# Shaping a nanobody against an antibiotic acetyltransferase

Our target is an antibiotic acetyltransferase from Bacillota: MKWRKINKHNDTFYVNITDFNCVSVGKGTYGPIDVLINVDKYKLNIGNYCSIADDVRFILSSDHPLHRISTYPFNEKIFGELGTSAVSKGDIIVHDDVWIGTRSIILSGVEIGQGAVIAAGSIVTKDVPPYAIVAGIPAKIVKYRFSEDLIKELLKIDFSKIDDDLIKENKVLFNENIESVIQIKKIQNRWEWTAK

Our starting nanobody, numbered sequentially like the target: QVQLVETGGGLVQPGGSLRLSCTASGFRGRFRLMTWYRQAPGKQRELVAVIPAGLPITNYTDSVRGRFTISRDNTKNMVYLQMNSLKPEDTAVYYCNVRGSDSWGQGTQVTVSS

Computed backbone of the complex, before any changes:
């Protein structure tokens, strides 16, 4: 099955995906999708209009158990059993409008909220709140993109209701820096109105 | 599949109060934005209130700010809308929803009439 056939709504390409059914990617998202999967139980969901830089890796299922005598995969290496020692903290969920910088690693079970930014070279081990900027190893919140009042309004924006034509028709609104709630309300009303 | 069940509507006099409840299930993600919408007869469905799961941040449409309070109980997968100082213009069917869902519940009717 070709990745591009099922992903015509975005500009992603796969680098390392063993099961395309475990990965979904939303509208307008671009970049390489590199996923480490040892067991196909878990899923990677990436939302709309995300920016995925080069060398980003999503680790769904490659942890080893920490509370046994050893972390060595005896089942696979000695006992002749396949796929039984790998563990995962769960699905990875990347919401809309997320920017993931180059060479970042996203661990299993992590959820990244709408509008968040993952700085280049970060290892994300915990959830990232909406509109937070995180950096480092392990990644920590450095700041938020906007004040709380602006984030409240930005969270009303539903990127699944937006398409490229709407964006092209509203170039000024999409290119201006956001400094007030009024700007965001103009965008919200236009999108909801047009999407009907 | 996402399933949404709204309860708590009813008939109330102007200035009265109601508390709406919503059970939402069948979705993935701790940061799914939960919302209340309303639709008055002959009008478009409008946003009332939003609450994200991972932030202590709520927001409201201007016409209800200061009168309505959205809250969430993550342990019960419940979302609430406390409606105080109700006005006739608040008369509508109220719906909850989860961001990214195309499914809707039946809603719960709120009627504010003297």
């Amino acid at each position: 099955m070709k990745w591009r056939k099922i992903n015509k709504h975005n500009d992603t390409f796969y680098v390392n995906i063993t099961d395309f059914n475990c990965v979904s990617v939303g509208k307008g998202t671009y970049g390489p999708i590199d996923v480490l999967i040892n067991v196909d139980k878990y899923k990677l969901n990436i939302g709309n209009y995300c920016s995925i830089a080069d060398d980003v890796r999503f680790i769904l299922s490659s942890d080893h158990p920490l509370h046994r005598i050893s972390t060595y995969p005896f089942n696979e290496k000695i006992f002749g059993e396949l796929g039984t020692s790998a563990v995962s903290k769960g699905d990875i969920i990347v919401h809309d409008d997320v920017w993931i910088g180059t060479r970042s690693i996203i661990l299993s079970g992590v959820e990244i909220g709408q509008g968040a930014v993952i700085a280049a070279g970060s290892i994300v081990t915990k959830d990232v709140p909406p509109y937070a900027i995180v950096a480092g190893i392990p990644a920590k919140i450095v700041k938020y993109r906007f004040s709380e009042d602006l984030i409240k309004e930005l969270l009303k924006i539903d990127f699944s209701k937006i398409d490229d034509d709407l964006i092209k028709e509203n170039k000024v609104l999409f290119n201006e820096n956001i400094e007030s709630v009024i700007q965001i309300k103009k965008i919200q009303n236009r999108w909801e109105w047009t999407a009907k | 599949q996402v399933q949404l069940v709204e309860t708590g509507g009813g008939l109330v006099q102007p200035g009265g109060s109601l508390r709406l409840s919503c059970t939402a299930s069948g979705f993935r993600g701790r940061f799914r934005l939960m919302t209340w919408y309303r639709q008055a007869p002959g009008k478009q469905r409008e946003l009332v209130a939003v609450i994200p799961a991972g932030l202590p941040i709520t927001n409201y449409t201007d016409s209800v700010r200061g009168r309505f309070t959205i809250s969430r109980d993550n342990t019960k997968n419940m979302v609430y809308l406390q409606m105080n100082s109700l006005k006739p213009e608040d008369t509508a069917v109220y719906y909850c929803n989860v961001r990214g869902s195309d499914s809707w519940g039946q809603g719960t009717q709120v009627t504010v009439s003297s």

Every structure and every effect on binding here is a computational judgment, not a measurement.

## Trial 1: F31I and R99E

We begin with the binder's Phe31 in CDR1 and Arg99 in CDR3. Their contacts are unknown, because the starting design, our first incumbent, has no reliable placement on the target. With isoleucine and glutamate, predicted affinity falls. The placement stays uncertain, so contacts cannot tell us why.

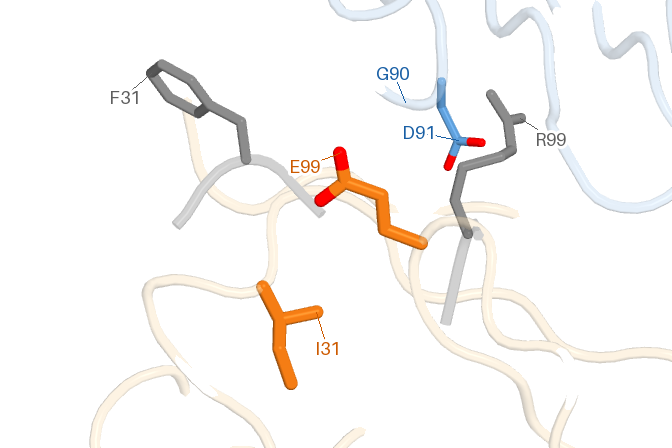
R99E and F31I with target Gly90 and Asp91, binders overlaid; old side chains are gray, new ones orange and target residues blue. Each close-up shows one of several predicted models, with close polar atoms joined by dashes; the text follows the consensus of the predictions, so the two can differ.

## Trial 2: L33P and I57F

Next, proline replaces Leu33 in CDR1, and phenylalanine replaces Ile57 in CDR2. Predicted binding is reduced. Proline can strain a backbone, but without a trustworthy complex we cannot blame either replacement.

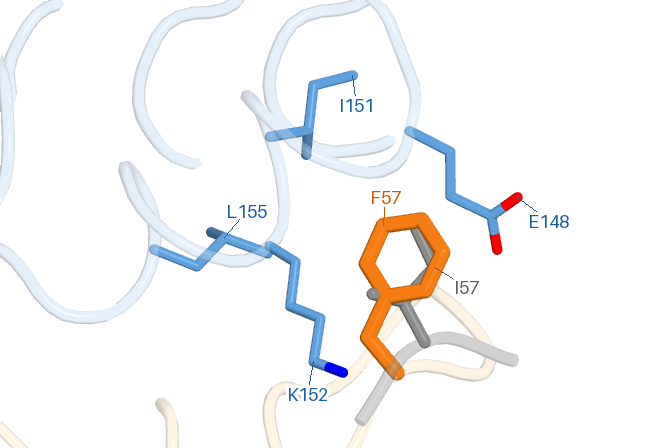
I57F with target Glu148, Ile151, Lys152 and Leu155.

## Trial 3: G29R and I57Y

Here CDR1 trades flexible Gly29 for arginine, while Ile57 becomes tyrosine. The pair is predicted to weaken binding, and again there is no dependable interface to inspect.

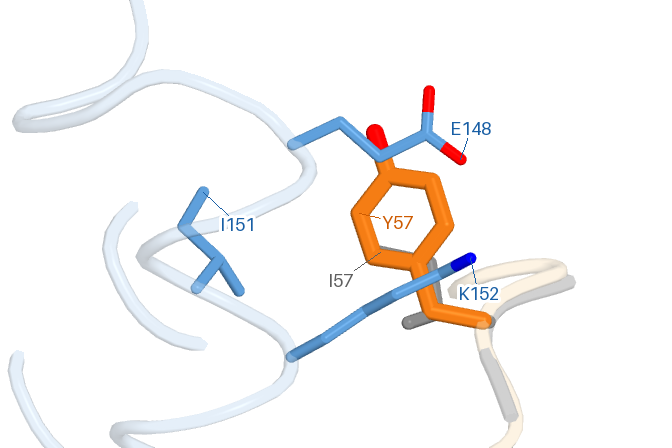
I57Y with target Glu148, Ile151 and Lys152.

## Trial 4: R28S and F31N

Now two large CDR1 residues, Arg28 and Phe31, become small and polar. Predicted affinity drops. The binder's position remains unresolved, and so does the cause.

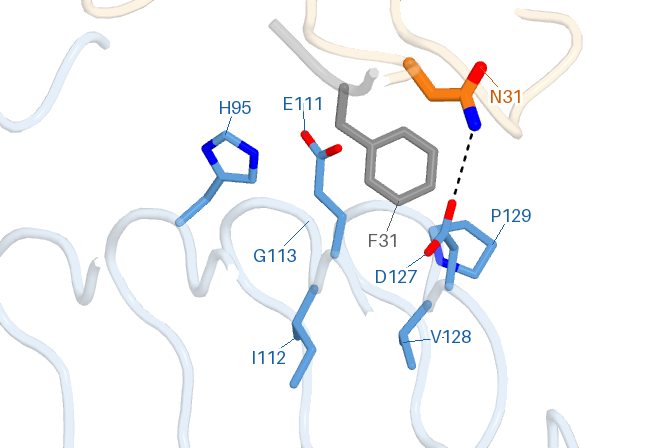
F31N with target His95, Glu111, Asp127 and their neighbors.

## Trial 5: P52N and I57N

In CDR2, Pro52 and Ile57 both become asparagine. Predicted binding is reduced, still without a settled complex. Losing nonpolar surface could matter, but that is a guess.

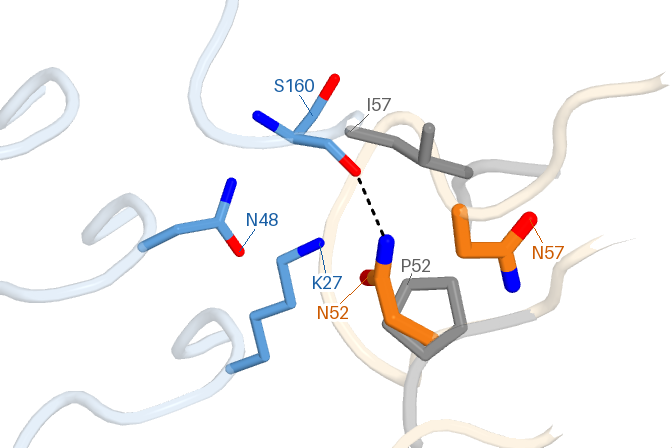
I57N and P52N with target Lys27, Asn48 and Ser160, binders overlaid.

## Trial 6: L33I and I57L

Leu33 and Ile57 swap identities, which only moves a branch in each side chain. Predicted affinity rises sharply, and this design becomes the incumbent.

We now have a credible interface. The binder's Ile33 rests against target Leu155, and its Leu57 against Glu148, Lys152 and Leu155. Leucine and the carbon stems of charged residues offer a greasy surface, which the new shapes probably fit better. We cannot split the credit between them.

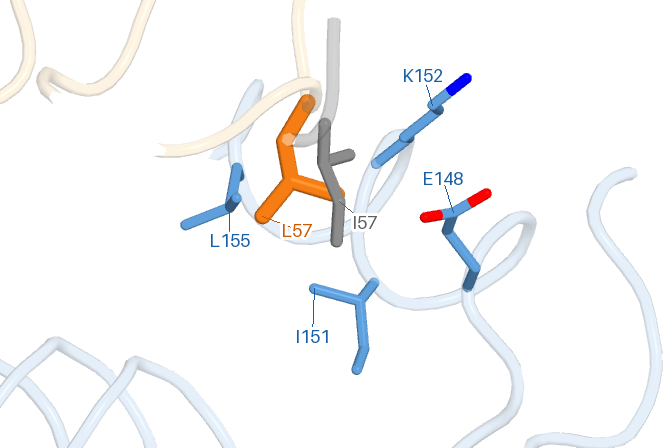
I57L with target Glu148, Ile151, Lys152 and Leu155.

## Trial 7: I33Y

Take that Ile33, touching target Leu155, and make it tyrosine. This is predicted to weaken binding greatly, and the defined binding mode disappears. Since it is the only replacement, we can infer that a large ring fits poorly here.

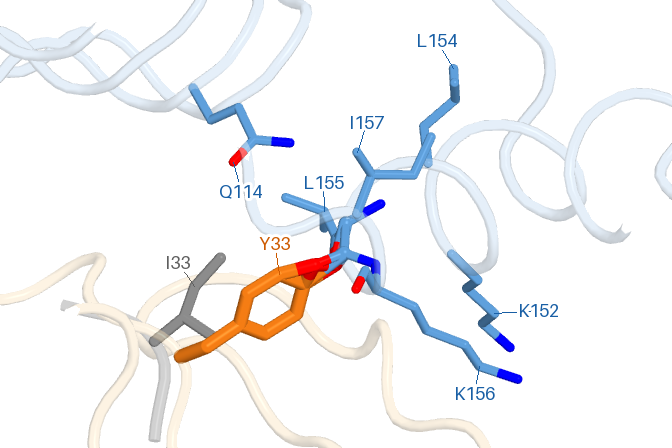
I33Y with target Gln114, Leu155 and nearby residues.

## Trial 8: T58N and R99Y

The binder's Thr58, in CDR2, just grazes target Lys152. Its Arg99 hydrogen-bonds to target Gln114 and the backbone of Leu155 and Ile157, and leans on Asp158. With asparagine and tyrosine respectively, predicted affinity falls steeply.

The placement becomes unreliable. A rigid ring may be unable to reach Arg99's partners, though position 58 could contribute too.

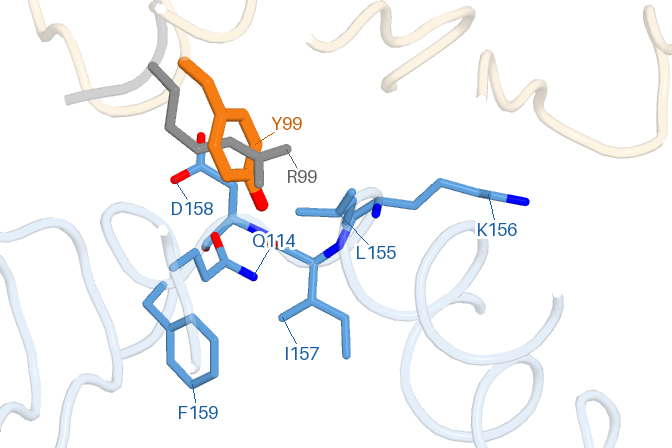
R99Y with target Gln114 and Leu155 through Phe159, overlaid on the incumbent's pose.

## Trial 9: F31N

The binder's Phe31 lies against target Glu111 and Asp127 through Pro130, with its backbone hydrogen-bonded to Glu111. With asparagine, predicted binding is improved, and we have a new incumbent.

Asn31 keeps the Glu111 contacts and adds a hydrogen bond to Asp127, while the binder's Val50 and Leu55 lose contacts. A polar group plausibly suits these acidic neighbors. Notice that this replacement also appeared in trial 4, with R28S and an unsettled binder: context matters.

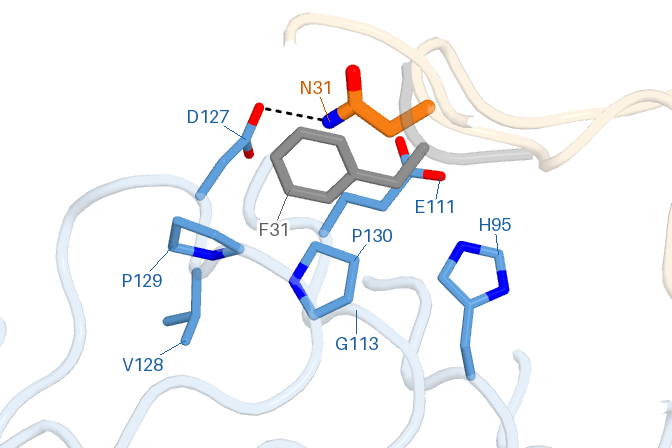
F31N with target Glu111, Asp127, Pro129 and Pro130.

## Trial 10: L57I and S103T

Leu57, against target Glu148, Lys152 and Leu155, returns to isoleucine. Ser103 in CDR3, which has no lasting contact, becomes threonine. Predicted affinity falls.

Ile57 keeps those partners and adds Ile151, the binder's Val50 and Leu55 gain contacts, and Thr103 stays free. Contacts therefore don't explain the loss; branching next to the backbone may suit position 57 less well.

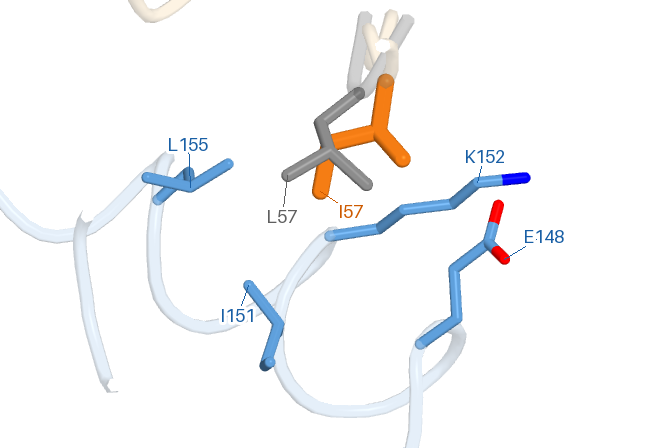
L57I with target Glu148, Ile151, Lys152 and Leu155.

## Trial 11: R32A

Arg32 in CDR1 rests on target His95. Cut it back to alanine, and predicted binding is essentially unchanged, so the incumbent stays. Ala32 only brushes His95 and Glu111, suggesting the long side chain contributed little.

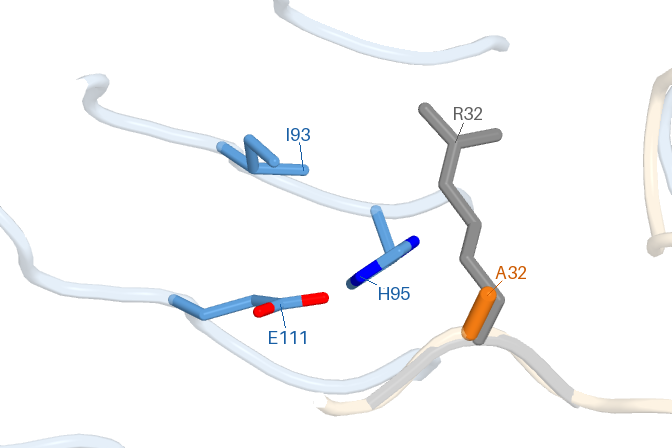
R32A with target Ile93, His95 and Glu111.

## Trial 12: R99D and S103R

In this incumbent, Arg99 has a salt bridge to target Asp158 alongside its hydrogen bonds. It becomes aspartate, and the uninvolved Ser103 becomes arginine. Predicted binding is greatly reduced.

No convincing pose remains. Aspartate probably cannot donate those hydrogen bonds and would repel Asp158, although its effect is not isolated.

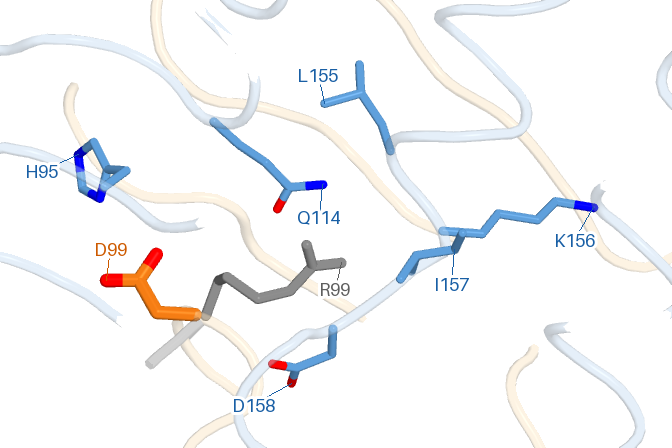
R99D with target Gln114, Leu155, Ile157 and Asp158, overlaid on the incumbent's pose.

## Trial 13: G29L and L57V

Gly29, skimming target Ile93 and Glu111, grows to leucine. Leu57, on the target's Lys152 helix, shrinks to valine. Predicted affinity plunges, and the complex loses definition. Leucine might crowd CDR1, valine might fall short of the helix, or both.

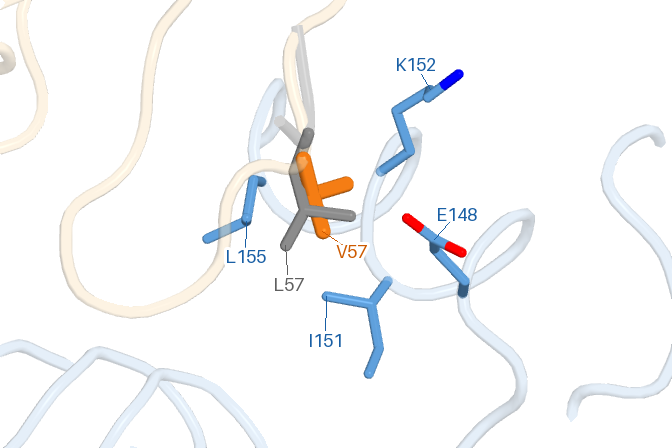
L57V with target Glu148, Ile151, Lys152 and Leu155.

## Trial 14: R99Q

What if glutamine replaces Arg99, with its salt bridge and hydrogen bonds? Predicted affinity holds about level, and we keep the incumbent.

Gln99 loses the salt bridge and the Gln114 bond, but still touches Asp158 and bonds to the backbone of target Leu155 and Ile157. Among other adjustments, the binder's Asn97 gains a hydrogen bond to target Lys161. A flexible hydrogen-bond donor seems to matter more here than charge.

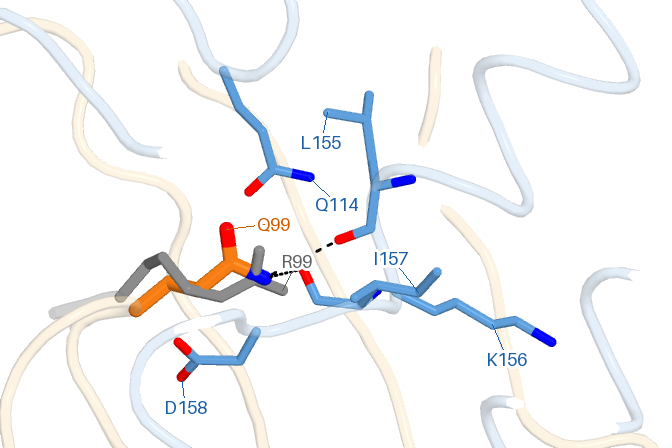
R99Q with target Gln114 and Leu155 through Asp158.

## Trial 15: L55D and L57K

Two CDR2 leucines become charged: Leu55, currently without a stable partner, and Leu57, against target Glu148, Lys152 and Leu155. The pair is predicted to weaken binding severely.

The binder shifts, and neither new residue holds a contact. Charges are costly to bury, so they probably spoil this loop's hydrophobic face.

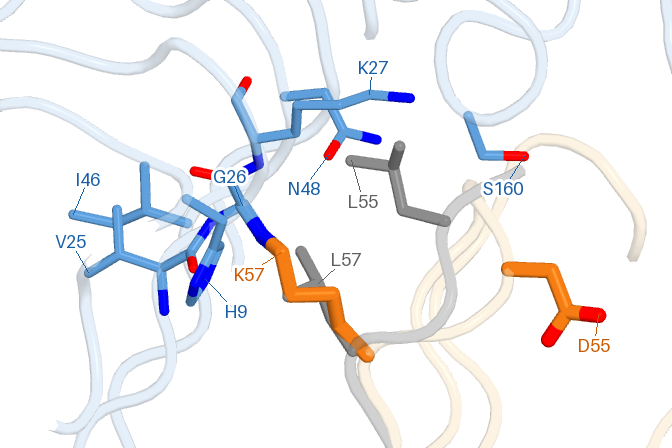
L57K and L55D with target His9, Lys27, Asn48 and Ser160, binders overlaid.

## Trial 16: R32N and P52V

Arg32, against target His95, becomes asparagine, and Pro52, against target Leu155, becomes valine. Predicted affinity rises, and this design takes over as incumbent.

Asn32 makes only glancing contact, while Val52 reaches both Pro130 and Leu155. The binder's Ile33, Val50 and Leu55 gain contacts with target Gln114, Leu155 and Pro129 respectively. Asn31 loses its Asp127 bond, Leu57 leaves Glu148, and the binder's Arg65 moves away from like-charged target Lys185. Better hydrophobic packing is a plausible reason, though neither replacement is tested alone.

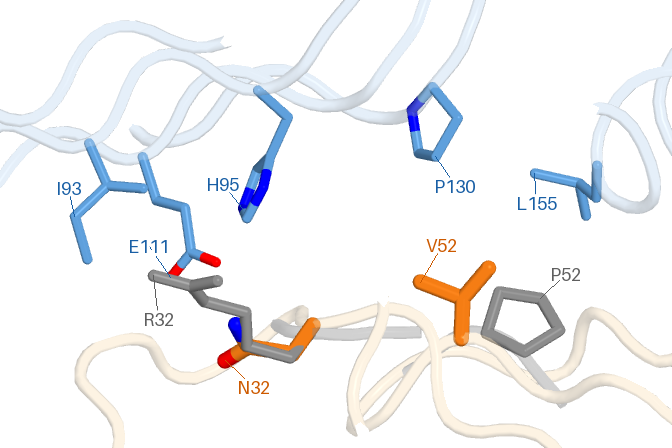
P52V and R32N with target His95, Glu111, Pro130 and Leu155.

## Trial 17: R28G and R30K

In CDR1, Arg28 touches target Lys43 and forms a salt bridge with Asp91. Arg30 bridges to Asp127, hydrogen-bonds to the Gly109 backbone, and bonds through its own backbone to Glu111. With glycine and lysine, predicted binding is sharply reduced.

Gly28 holds nothing. Lys30 keeps the Asp127 and Glu111 links but loses Gly109, while Asn31 lets go of Glu111 and Leu55 of Pro129. Together, the arginines appear to anchor this loop.

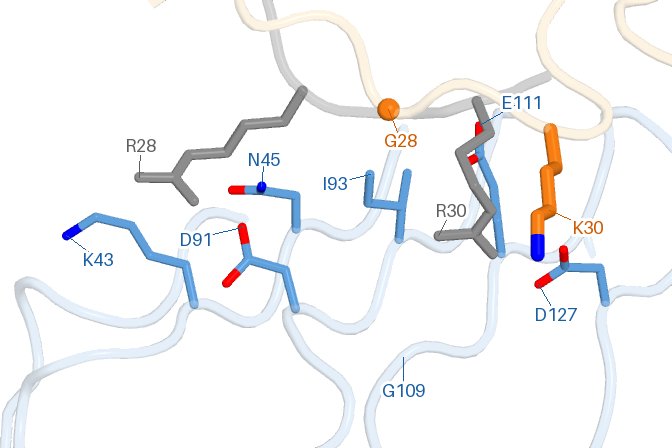
R30K and R28G with target Lys43, Asp91, Gly109, Glu111 and Asp127.

## Trial 18: N31Y and T58S

Asn31, against target Glu111, becomes tyrosine, and Thr58, at the edge of target Lys152, becomes serine. Predicted binding is about unchanged, so the incumbent stands.

Tyr31 spreads across Glu111, Gly113 and Asp127 through Pro130, and Ser58 stays peripheral. The binder's Arg30 gains a salt bridge to Glu111, but Arg28 and Val52 lose packing. Gains and losses may cancel.

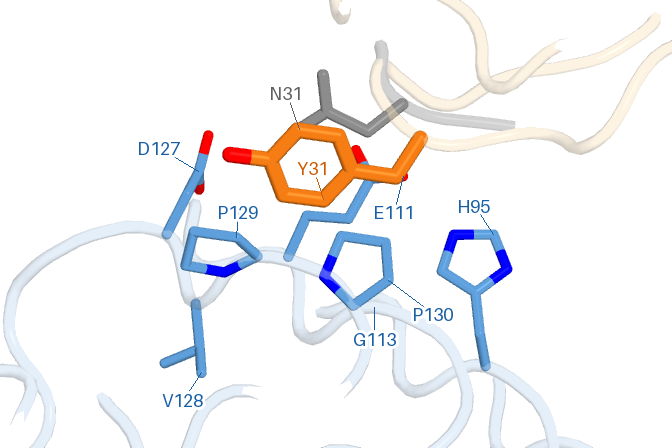
N31Y with target Glu111, Gly113 and Asp127 through Pro130.

## What this target wants

The best design comes from trial 16 and carries F31N, R32N, L33I, P52V and I57L. Its modelled interface is well defined, and its predicted affinity is far above the start.

Its sequence is: QVQLVETGGGLVQPGGSLRLSCTASGFRGRNNIMTWYRQAPGKQRELVAVIVAGLPLTNYTDSVRGRFTISRDNTKNMVYLQMNSLKPEDTAVYYCNVRGSDSWGQGTQVTVSS

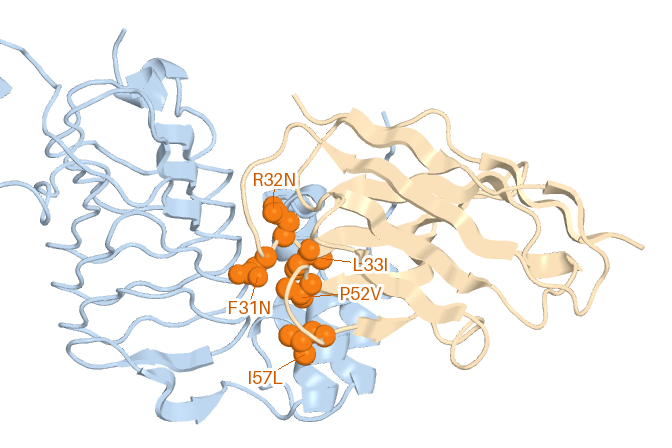
The final complex, with the target pale blue, the binder pale orange and side chains that differ from the start as orange spheres.

First, the predictions favor an aliphatic patch, the binder's Val50, Val52, Leu55 and Leu57, over target Pro129, Pro130, Lys152 and Leu155, with Ile33 alongside at Gln114. Second, they favor arginines at binder positions 28 and 30, facing target Asp91 and Asp127, and asparagine or tyrosine at 31, beside Glu111. Position 32 needs no long side chain. Third, they favor arginine or glutamine at 99, donating hydrogen bonds to the backbone of target Leu155 and Ile157.

The binder's Leu47, Asn59, Tyr60 and Asp62 add contacts around target Lys152, Glu153, Lys156 and Lys185, but remain untested.

The clearest thing to avoid is tyrosine at 33. From paired replacements, the predictions also argue against charges in the CDR2 patch, isoleucine or valine at 57, an acid or a ring at 99, and giving up the arginines at 28 and 30 together.